# Fitting a nanobody to a Bartonella DUF2293 protein

How does a binder cover oily side chains when charged ones lie close by? Burying the former is generally favorable, while burying the latter is costly unless they find polar partners. That is the problem posed by this largely helical site on a DUF2293 domain-containing protein from an unclassified Bartonella. All structures and binding changes here come from computational prediction, not measurement.

Target sequence: MTTKRNETHSKILTKLFPAIPFIDAEAIKEAVTAKHLRKFPPSIAIWLAAIAYIRHSYTDYDQLRDDGYDRDSALHFVRDSINETLTIWRSSRYLEDDEEQQLI

Starting nanobody: QVKLQESGGGLVQPGESLTLSCAVSVRVPIFLAVGWYRQAPGKQREMVASIVSYGTLYYLDSVKGRFTVSRDNTKNTVKLQMNSLKPEDTAIYYCNAYEVRGGDSYDYWGQGTQVTVSS

A model of the two together, with the target as the first chain:
């Protein structure tokens, strides 16, 4: 049952992040099996797991929150840093500018 | 403590529009994902529309072009504009917010609001 979803996750991850290091890929494949992510389609679950992983591992986001910065401030600070990691992984997707979304 | 409260459901005719609103007790932009799910009787809950990873929009294929998800950061709300409603859109609609912090997951749901499109 979960084996087919895991195979789908692995295929999506490899396609989305062609240059992802092995260690990071294995961490995301484990993280994406979390119960709360099952409500998302596989492609969204992988993306969310990847962004949460990068934010935790390659930015100061969690430390900023632990130090008492509000969530808006911490997030704004790290968006460019997340996109830097995505660039290194040769991702086909990046975080979008919040200002463009406010025009919707 | 995060609370989500849906409103705007009701009974409508095919082709009509509804706007669902989700009031969030904290500032919305910081969730990793916020959006709308629906569950029809005898069916599994399915994602309808989401704002993902700080702004990327995702839609269920059957609602694309008819539904629009948006957020109003000044009023801490997430909205679902539903146009050209069809009987198959009949369901309970739930607001959801998802976040991860320090390895812990946080998943928040509203109570749901009924949308009924008469056949």
């Amino acid at each position: 049952m979960t084996t087919k979803r895991n195979e789908t996750h692995s295929k999506i991850l490899t396609k989305l992040f062609p240059a992802i290091p092995f260690i990071d890929a294995e961490a995301i494949k484990e993280a994406v099996t979390a119960k709360h992510l099952r409500k998302f389609p596989p492609s969204i679950a992988i993306w969310l797991a990847a962004i949460a992983y990068i934010r935790h591992s390659y930015t100061d986001y969690d430390q900023l929150r632990d130090d008492g910065y509000d969530r808006d401030s911490a997030l704004h600070f790290v968006r460019d840093s997340i996109n830097e990691t995505l660039t290194i992984w040769r991702s086909s997707r990046y975080l979008e500018d919040d200002e463009e979304q406010q025009l919707i | 403590q995060v609370k989500l409260q849906e409103s705007g459901g009701g009974l409508v005719q095919p082709g009509e529009s509804l706007t669902l609103s989700c009031a969030v007790s904290v500032r919305v932009p910081i969730f990793l994902a916020v959006g709308w799910y629906r569950q029809a009787p005898g069916k599994q809950r399915e994602m309808v529309a989401s704002i993902v990873s700080y702004g990327t929009l995702y839609y269920l294929d059957s609602v694309k072009g008819r539904f629009t998800v948006s957020r109003d950061n000044t009023k801490n709300t997430v909205k679902l504009q539903m146009n050209s409603l069809k009987p198959e859109d009949t369901a309970i609609y739930y607001c959801n917010a998802y976040e991860v912090r320090g390895g812990d997951s946080y998943d928040y749901w509203g109570q749901g609001t009924q949308v009924t499109v008469s056949s």

Numbering is sequential along each chain and follows no antibody scheme. Initially, the binder's CDR2 loop lies against target Ile44, Leu48, Ile51, Leu75 and Leu95, with a hydrogen bond to Arg55. CDR1, CDR3 and the framework meet target Phe40 and its neighbors, and binder Asp107 forms a salt bridge with target Lys39. Each mutant is built from and compared with the baseline, the best design so far.

## Ser53Ile

Is Ser53Ile deleterious to predicted binding? No, it is advantageous, and the mutant becomes the baseline.

This CDR2 serine only grazes target Leu48, and isoleucine grazes Leu75 as well. The pose shifts: binder Tyr54 trades its hydrogen bond with target Arg55 for one to the Leu75 backbone and packs against Arg79, while the binder's Ile30 backbone bonds to target Arg71. The gain may owe more to this repositioning than to isoleucine's light contacts.

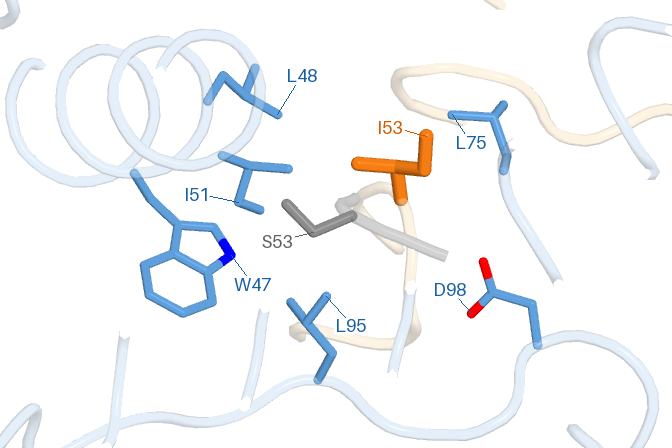
Ser53Ile near target Leu48 and Leu75, with the old side chain gray, the new one orange and target residues blue. Throughout, dashed lines are the polar contacts of just the one model drawn; the text counts only contacts that most of the models share.

## Leu32Ile/Tyr98Arg

Does Leu32Ile/Tyr98Arg make the binder bind better? No, it is predicted to bind far worse.

In the baseline, CDR1's Leu32 touches target Phe40 and Leu48. CDR3's Tyr98 rests against target His36, Lys39 and Phe40 and hydrogen-bonds to the His36 backbone. The mutant has no reliable pose. Arginine removes a ring and puts positive charge near a lysine, a plausible liability, but the two mutations cannot be separated.

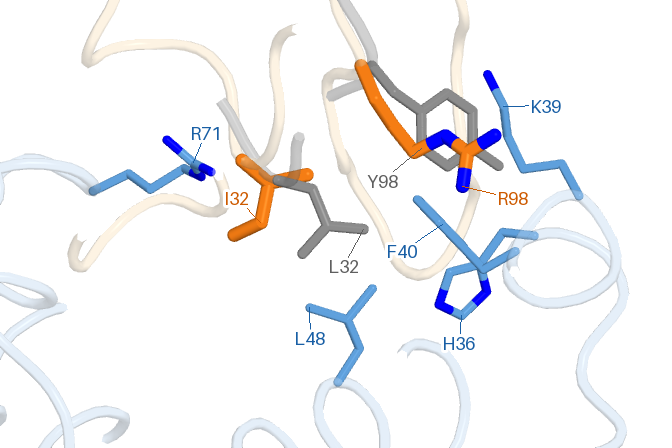
Leu32Ile/Tyr98Arg overlaid on the baseline pose, with target His36, Lys39, Phe40 and Leu48.

## Tyr54His

Would Tyr54His hurt the binder's grip? Yes, predicted binding weakens sharply.

CDR2's Tyr54 nestles among target Ile51, Leu75, Arg79, Ile82 and Leu95. With histidine, the model cannot place the binder confidently. A smaller, more polar ring probably fills this mostly oily space poorly.

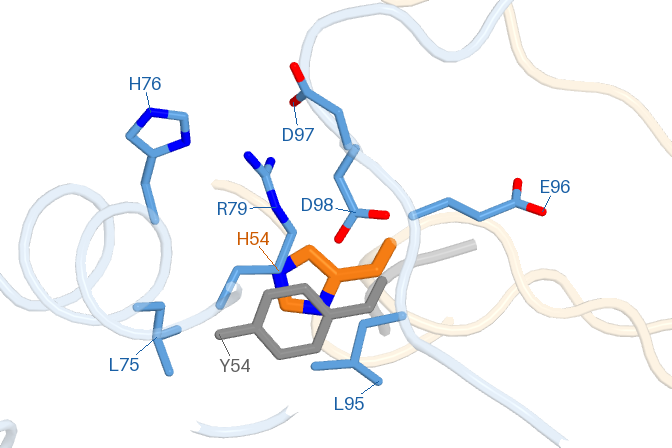
Tyr54His overlaid on the baseline pose, with target Leu75, Arg79 and Leu95.

## Val28Leu/Ile53Ala

How does Val28Leu/Ile53Ala rate for predicted binding? It is beneficial, and both mutations enter the baseline.

CDR1 position 28 has no steady target contact before or after, and Ala53 brushes only target Leu48. The pose moves again. Binder Arg27 pairs with target Asp72, framework Tyr37 hydrogen-bonds to target Lys39, and binder Val52 reaches target Phe40, while binder Ile30 and Met47 lose packing. Neither mutation can take sole credit, but position 53 evidently does not need bulk.

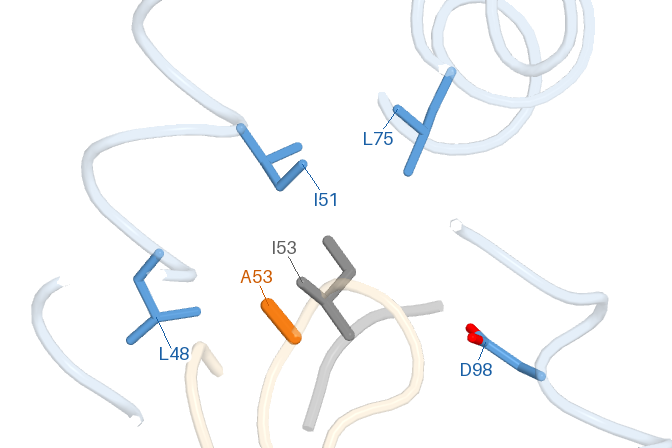
Ile53Ala with target Leu48, Ile51 and Leu75.

## Leu32Tyr

Does Leu32Tyr cost anything in predicted binding? No, it gains, and the mutant is the new baseline.

In the baseline pose, binder Leu32 packs only against target Phe40, whereas tyrosine spans His36, Leu37, Phe40 and Leu48. Its broad ring seems well suited to covering these aromatic and aliphatic side chains together. As the pose adjusts, binder Met47 regains target Phe40 and binder Thr56 meets target Trp47. The design improves despite losing the Arg27 salt bridge and a hydrogen bond from Thr56 to target Arg93.

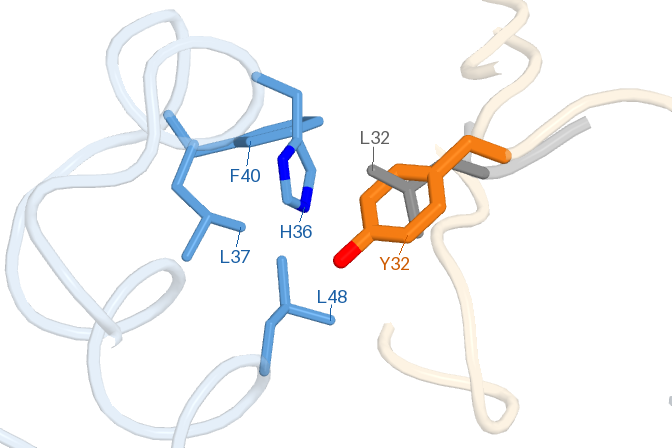
Leu32Tyr with target His36, Leu37, Phe40 and Leu48.

## Ser105Thr

Is Ser105Thr predicted to improve on the baseline? No, it is roughly equal, and serine stays.

Threonine's extra methyl group turns a glancing CDR3 contact with target His36 into packing, apparently too small an addition to matter.

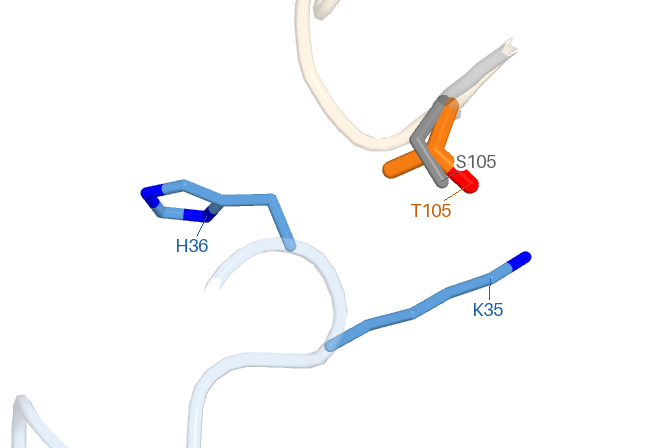
Ser105Thr beside target Lys35 and His36.

## Asn96Phe

Is Asn96Phe deleterious to predicted binding? Yes, and it is not kept.

CDR3's Asn96 lightly touches target Lys39. Phenylalanine finds no steady contact, and framework Tyr37 and Met47 both lose their hold on that lysine. The bulky ring may disturb the groups gathered around it.

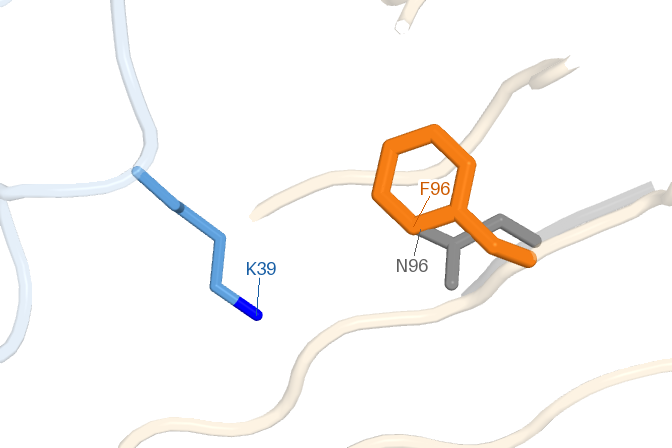
Asn96Phe near target Lys39.

## Leu57Gln

Does Leu57Gln strengthen binding? No, the prediction is much worse.

CDR2's Leu57 only skims target Ile44, yet glutamine leaves the complex without a dependable pose. The contacts do not explain so large a loss; perhaps leucine supports the loop's shape.

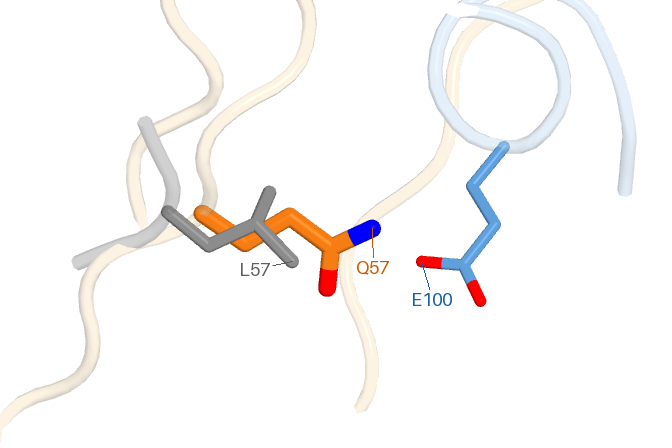
Leu57Gln overlaid on the baseline pose, with target Glu100.

## Val52Phe/Tyr98Asp

Would Val52Phe/Tyr98Asp loosen the binder's grip? Yes, it is expected to weaken greatly.

In CDR2, Phe52 adds target Ile44 to valine's contacts with Phe40 and Leu48. Binder Asp98 forms a salt bridge with target Lys39 but gives up tyrosine's packing and its bond to the His36 backbone. The binder shifts, its framework gaining contacts with target Pro41 and Leu103 but losing those from Tyr37 and Met47 to Lys39 and from Met47 to Phe40. Either mutation could be responsible, and the new salt bridge does not rescue the pair.

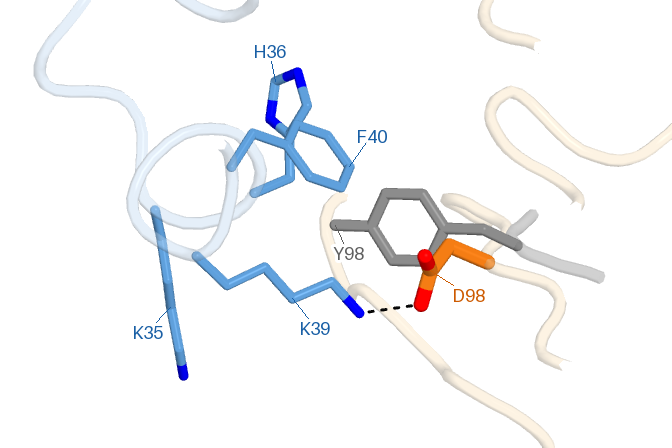
Tyr98Asp with target His36, Lys39 and Phe40.

## Tyr32His/Tyr54Gly

How does Tyr32His/Tyr54Gly rate for predicted binding? It is very harmful.

Binder Tyr32 covers the patch around target Phe40, while Tyr54 now contacts target Leu48, Ile51, Ala52 and Leu75 and again hydrogen-bonds to Arg55. Shrinking one ring and deleting the other leaves no credible pose, probably through lost packing, though each mutation's share is unknown.

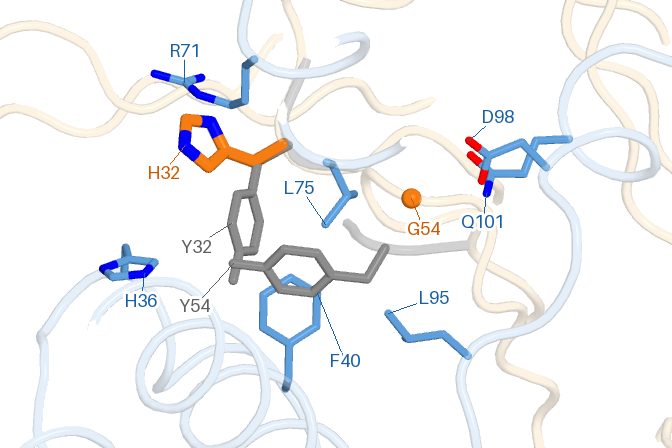
Tyr32His/Tyr54Gly overlaid on the baseline pose, with target His36, Phe40, Leu75 and Leu95.

## Tyr98Gln

Does Tyr98Gln cost any predicted binding? Yes, a great deal.

Binder Gln98 keeps the hydrogen bond to the target's His36 backbone and adds one to Lys39. However, the ring's packing on His36, Lys39 and Phe40 disappears, the pose shifts, and binder Tyr32 and Ala33 come away from target Phe40. This single mutation suggests that hydrogen bonds cannot substitute for the ring's surface.

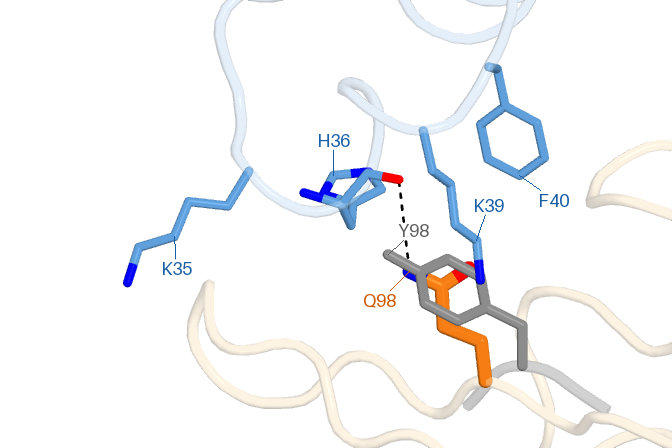
Tyr98Gln with target His36, Lys39 and Phe40.

## Pro29Ser/Val52Ile/Ser105Thr

Is Pro29Ser/Val52Ile/Ser105Thr predicted to beat the baseline? Yes, and all three mutations are carried forward.

CDR1's Pro29 grazes target Asp72, whereas Ser29 hydrogen-bonds through its backbone to target Arg71. Binder Ile52 keeps valine's partners, target Phe40 and Leu48, with one more carbon to bury, and Thr105 packs against target His36. Because Ser105Thr alone is neutral, the gain probably comes from one or both of the others.

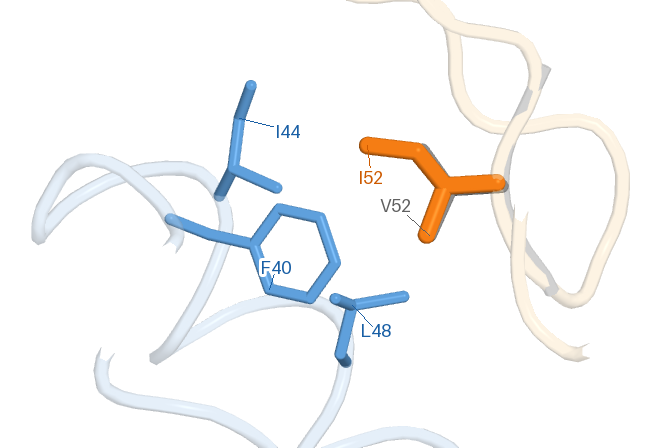
Val52Ile with target Phe40, Ile44 and Leu48.

## Asn96Ser

Is Asn96Ser deleterious to predicted binding? No, it is neutral, and the baseline stands.

Like phenylalanine at this binder position, serine loses the faint contact with target Lys39, but its neighbors keep theirs. That points to bulk as phenylalanine's problem.

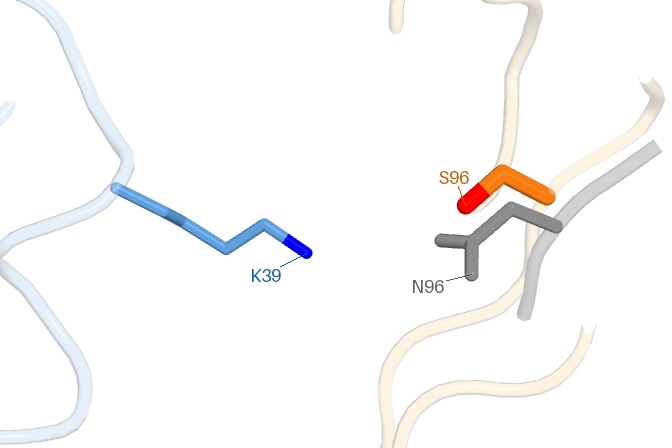
Asn96Ser near target Lys39.

## Phe31Tyr/Ile52Val

Does Phe31Tyr/Ile52Val improve binding? No, predicted binding falls steeply.

CDR1's Phe31 just reaches target Arg71, and binder Ile52 sits against target Phe40 and Leu48. The mutant has no trustworthy pose. Valine serves in earlier baselines, so suspicion falls on the added hydroxyl at 31, but it is not tested alone and the contacts offer no explanation.

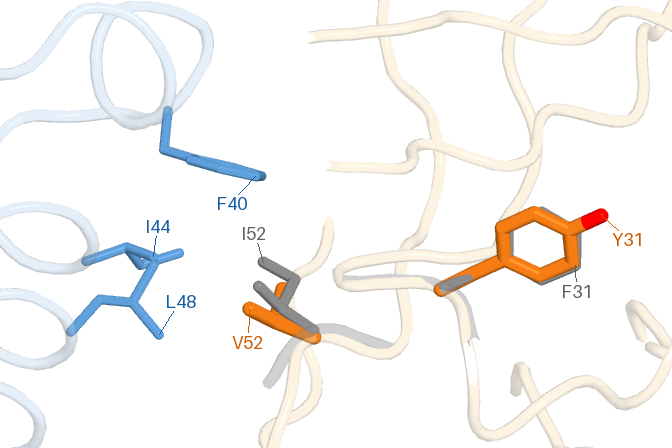
Phe31Tyr/Ile52Val overlaid on the baseline pose, with target Phe40, Ile44 and Leu48.

## Tyr58Phe

Would Tyr58Phe hurt the binder's grip? No, predicted binding holds steady, and tyrosine is retained.

Either ring at this CDR2 position packs against target Pro41, so the hydroxyl appears dispensable.

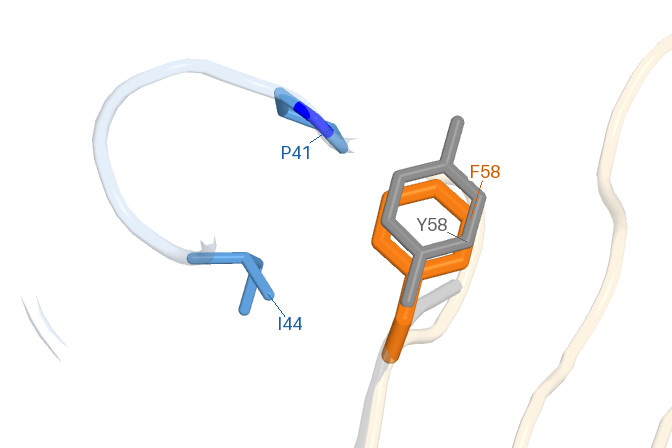
Tyr58Phe with target Pro41 and Ile44.

## Tyr54Met/Leu57Gln/Tyr98Asp

How does Tyr54Met/Leu57Gln/Tyr98Asp rate for predicted binding? It is severely harmful.

The binder loses one ring from beside target Ile51 and Leu75, another from beside His36 and Phe40, and the leucine near Ile44. No convincing pose emerges. Leu57Gln is very damaging by itself, so this mutant says little about methionine or aspartate.

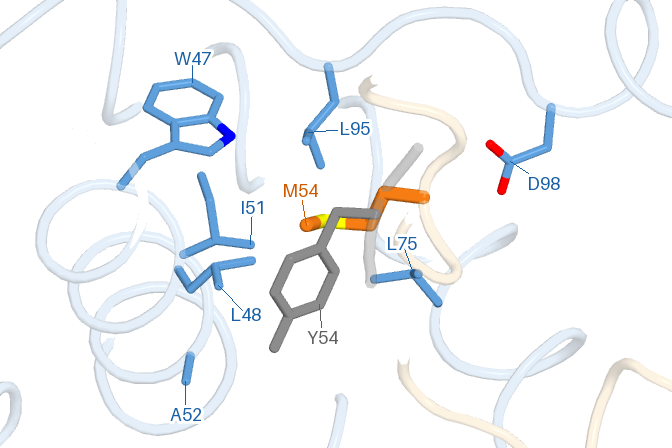
Tyr54Met overlaid on the baseline pose, with target Leu48, Ile51 and Leu75.

## Tyr54Met/Tyr58Arg/Tyr98Trp

Does Tyr54Met/Tyr58Arg/Tyr98Trp cost predicted binding? Yes, heavily.

Binder Met54 cannot reproduce tyrosine's hydroxyl bond to target Arg55, Arg58 puts charge where a ring meets target Pro41, and Trp98 enlarges the ring beside target His36 and Phe40. The model settles on no pose, and blame cannot be divided.

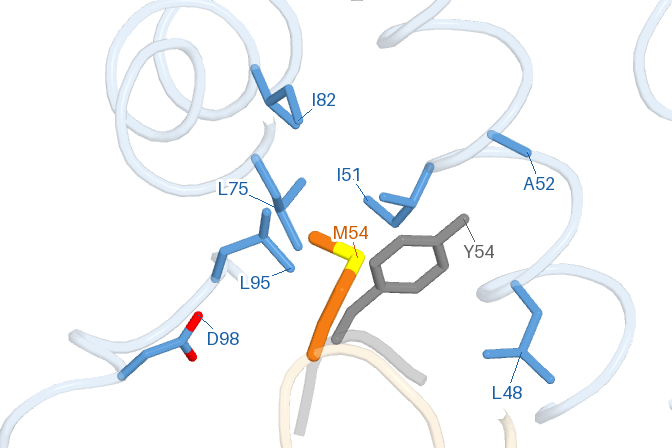
Tyr54Met overlaid on the baseline pose, with target Ile51, Leu75, Ile82 and Leu95.

## Ala53Pro/Tyr98Phe

Is Ala53Pro/Tyr98Phe predicted to improve on the baseline? No, it is a step backward and is set aside.

Binder Pro53 packs more fully on target Leu48 than alanine does. Phe98 keeps tyrosine's packing but loses the bond to the target's His36 backbone, and binder Thr56 lets go of target Trp47. The missing hydroxyl, a proline-constrained CDR2, or both could be the cause.

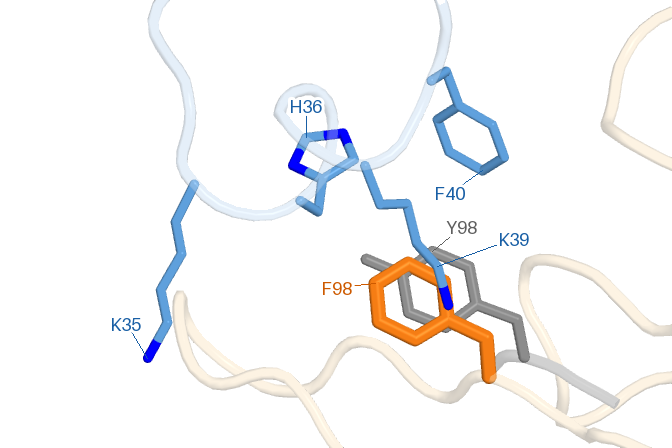
Tyr98Phe with target His36, Lys39 and Phe40.

## What the target asks of a binder

The best design carries Val28Leu/Pro29Ser/Leu32Tyr/Val52Ile/Ser53Ala/Ser105Thr. Its interface is modelled with confidence, and it is predicted to bind far better than the start.

Final nanobody: QVKLQESGGGLVQPGESLTLSCAVSVRLSIFYAVGWYRQAPGKQREMVASIIAYGTLYYLDSVKGRFTVSRDNTKNTVKLQMNSLKPEDTAIYYCNAYEVRGGDTYDYWGQGTQVTVSS

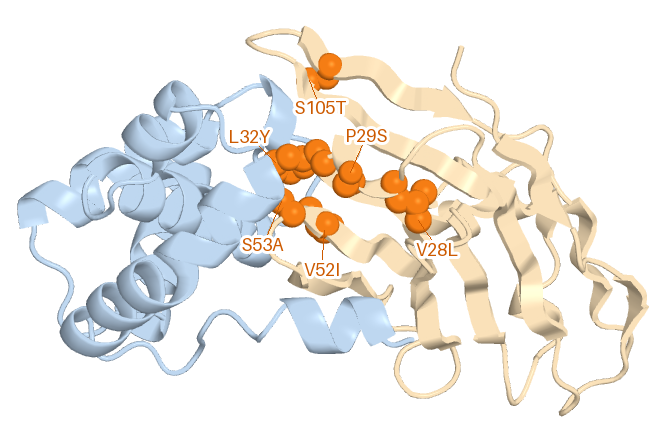
The final complex, with the target pale blue, the binder pale orange and side chains that differ from the start as orange spheres.

The predictions favor three binder tyrosines. Tyr32 covers target His36, Leu37, Phe40 and Leu48. Tyr54 packs against target Leu48, Ile51 and Leu75 while bonding to Arg55. Tyr98 lies against target His36, Lys39 and Phe40 while bonding to the His36 backbone. At 54 and 98, a ring with a polar tip appears to satisfy both sides of this site's chemistry.

Around them, the predictions favor a branched aliphatic residue at binder position 52, accept alanine at 53, and allow either tyrosine or phenylalanine at 58. In the final model, target Lys39 is held by binder Tyr37, Met47 and Asp107, binder Thr56 meets target Trp47, and the Ser29 backbone bonds to target Arg71.

The predictions disfavor trading the tyrosines at 54 or 98 for smaller polar residues, adding bulk at 96, and replacing Leu57 with glutamine. They also counsel caution at Phe31, since a residue that scarcely meets the target may still matter.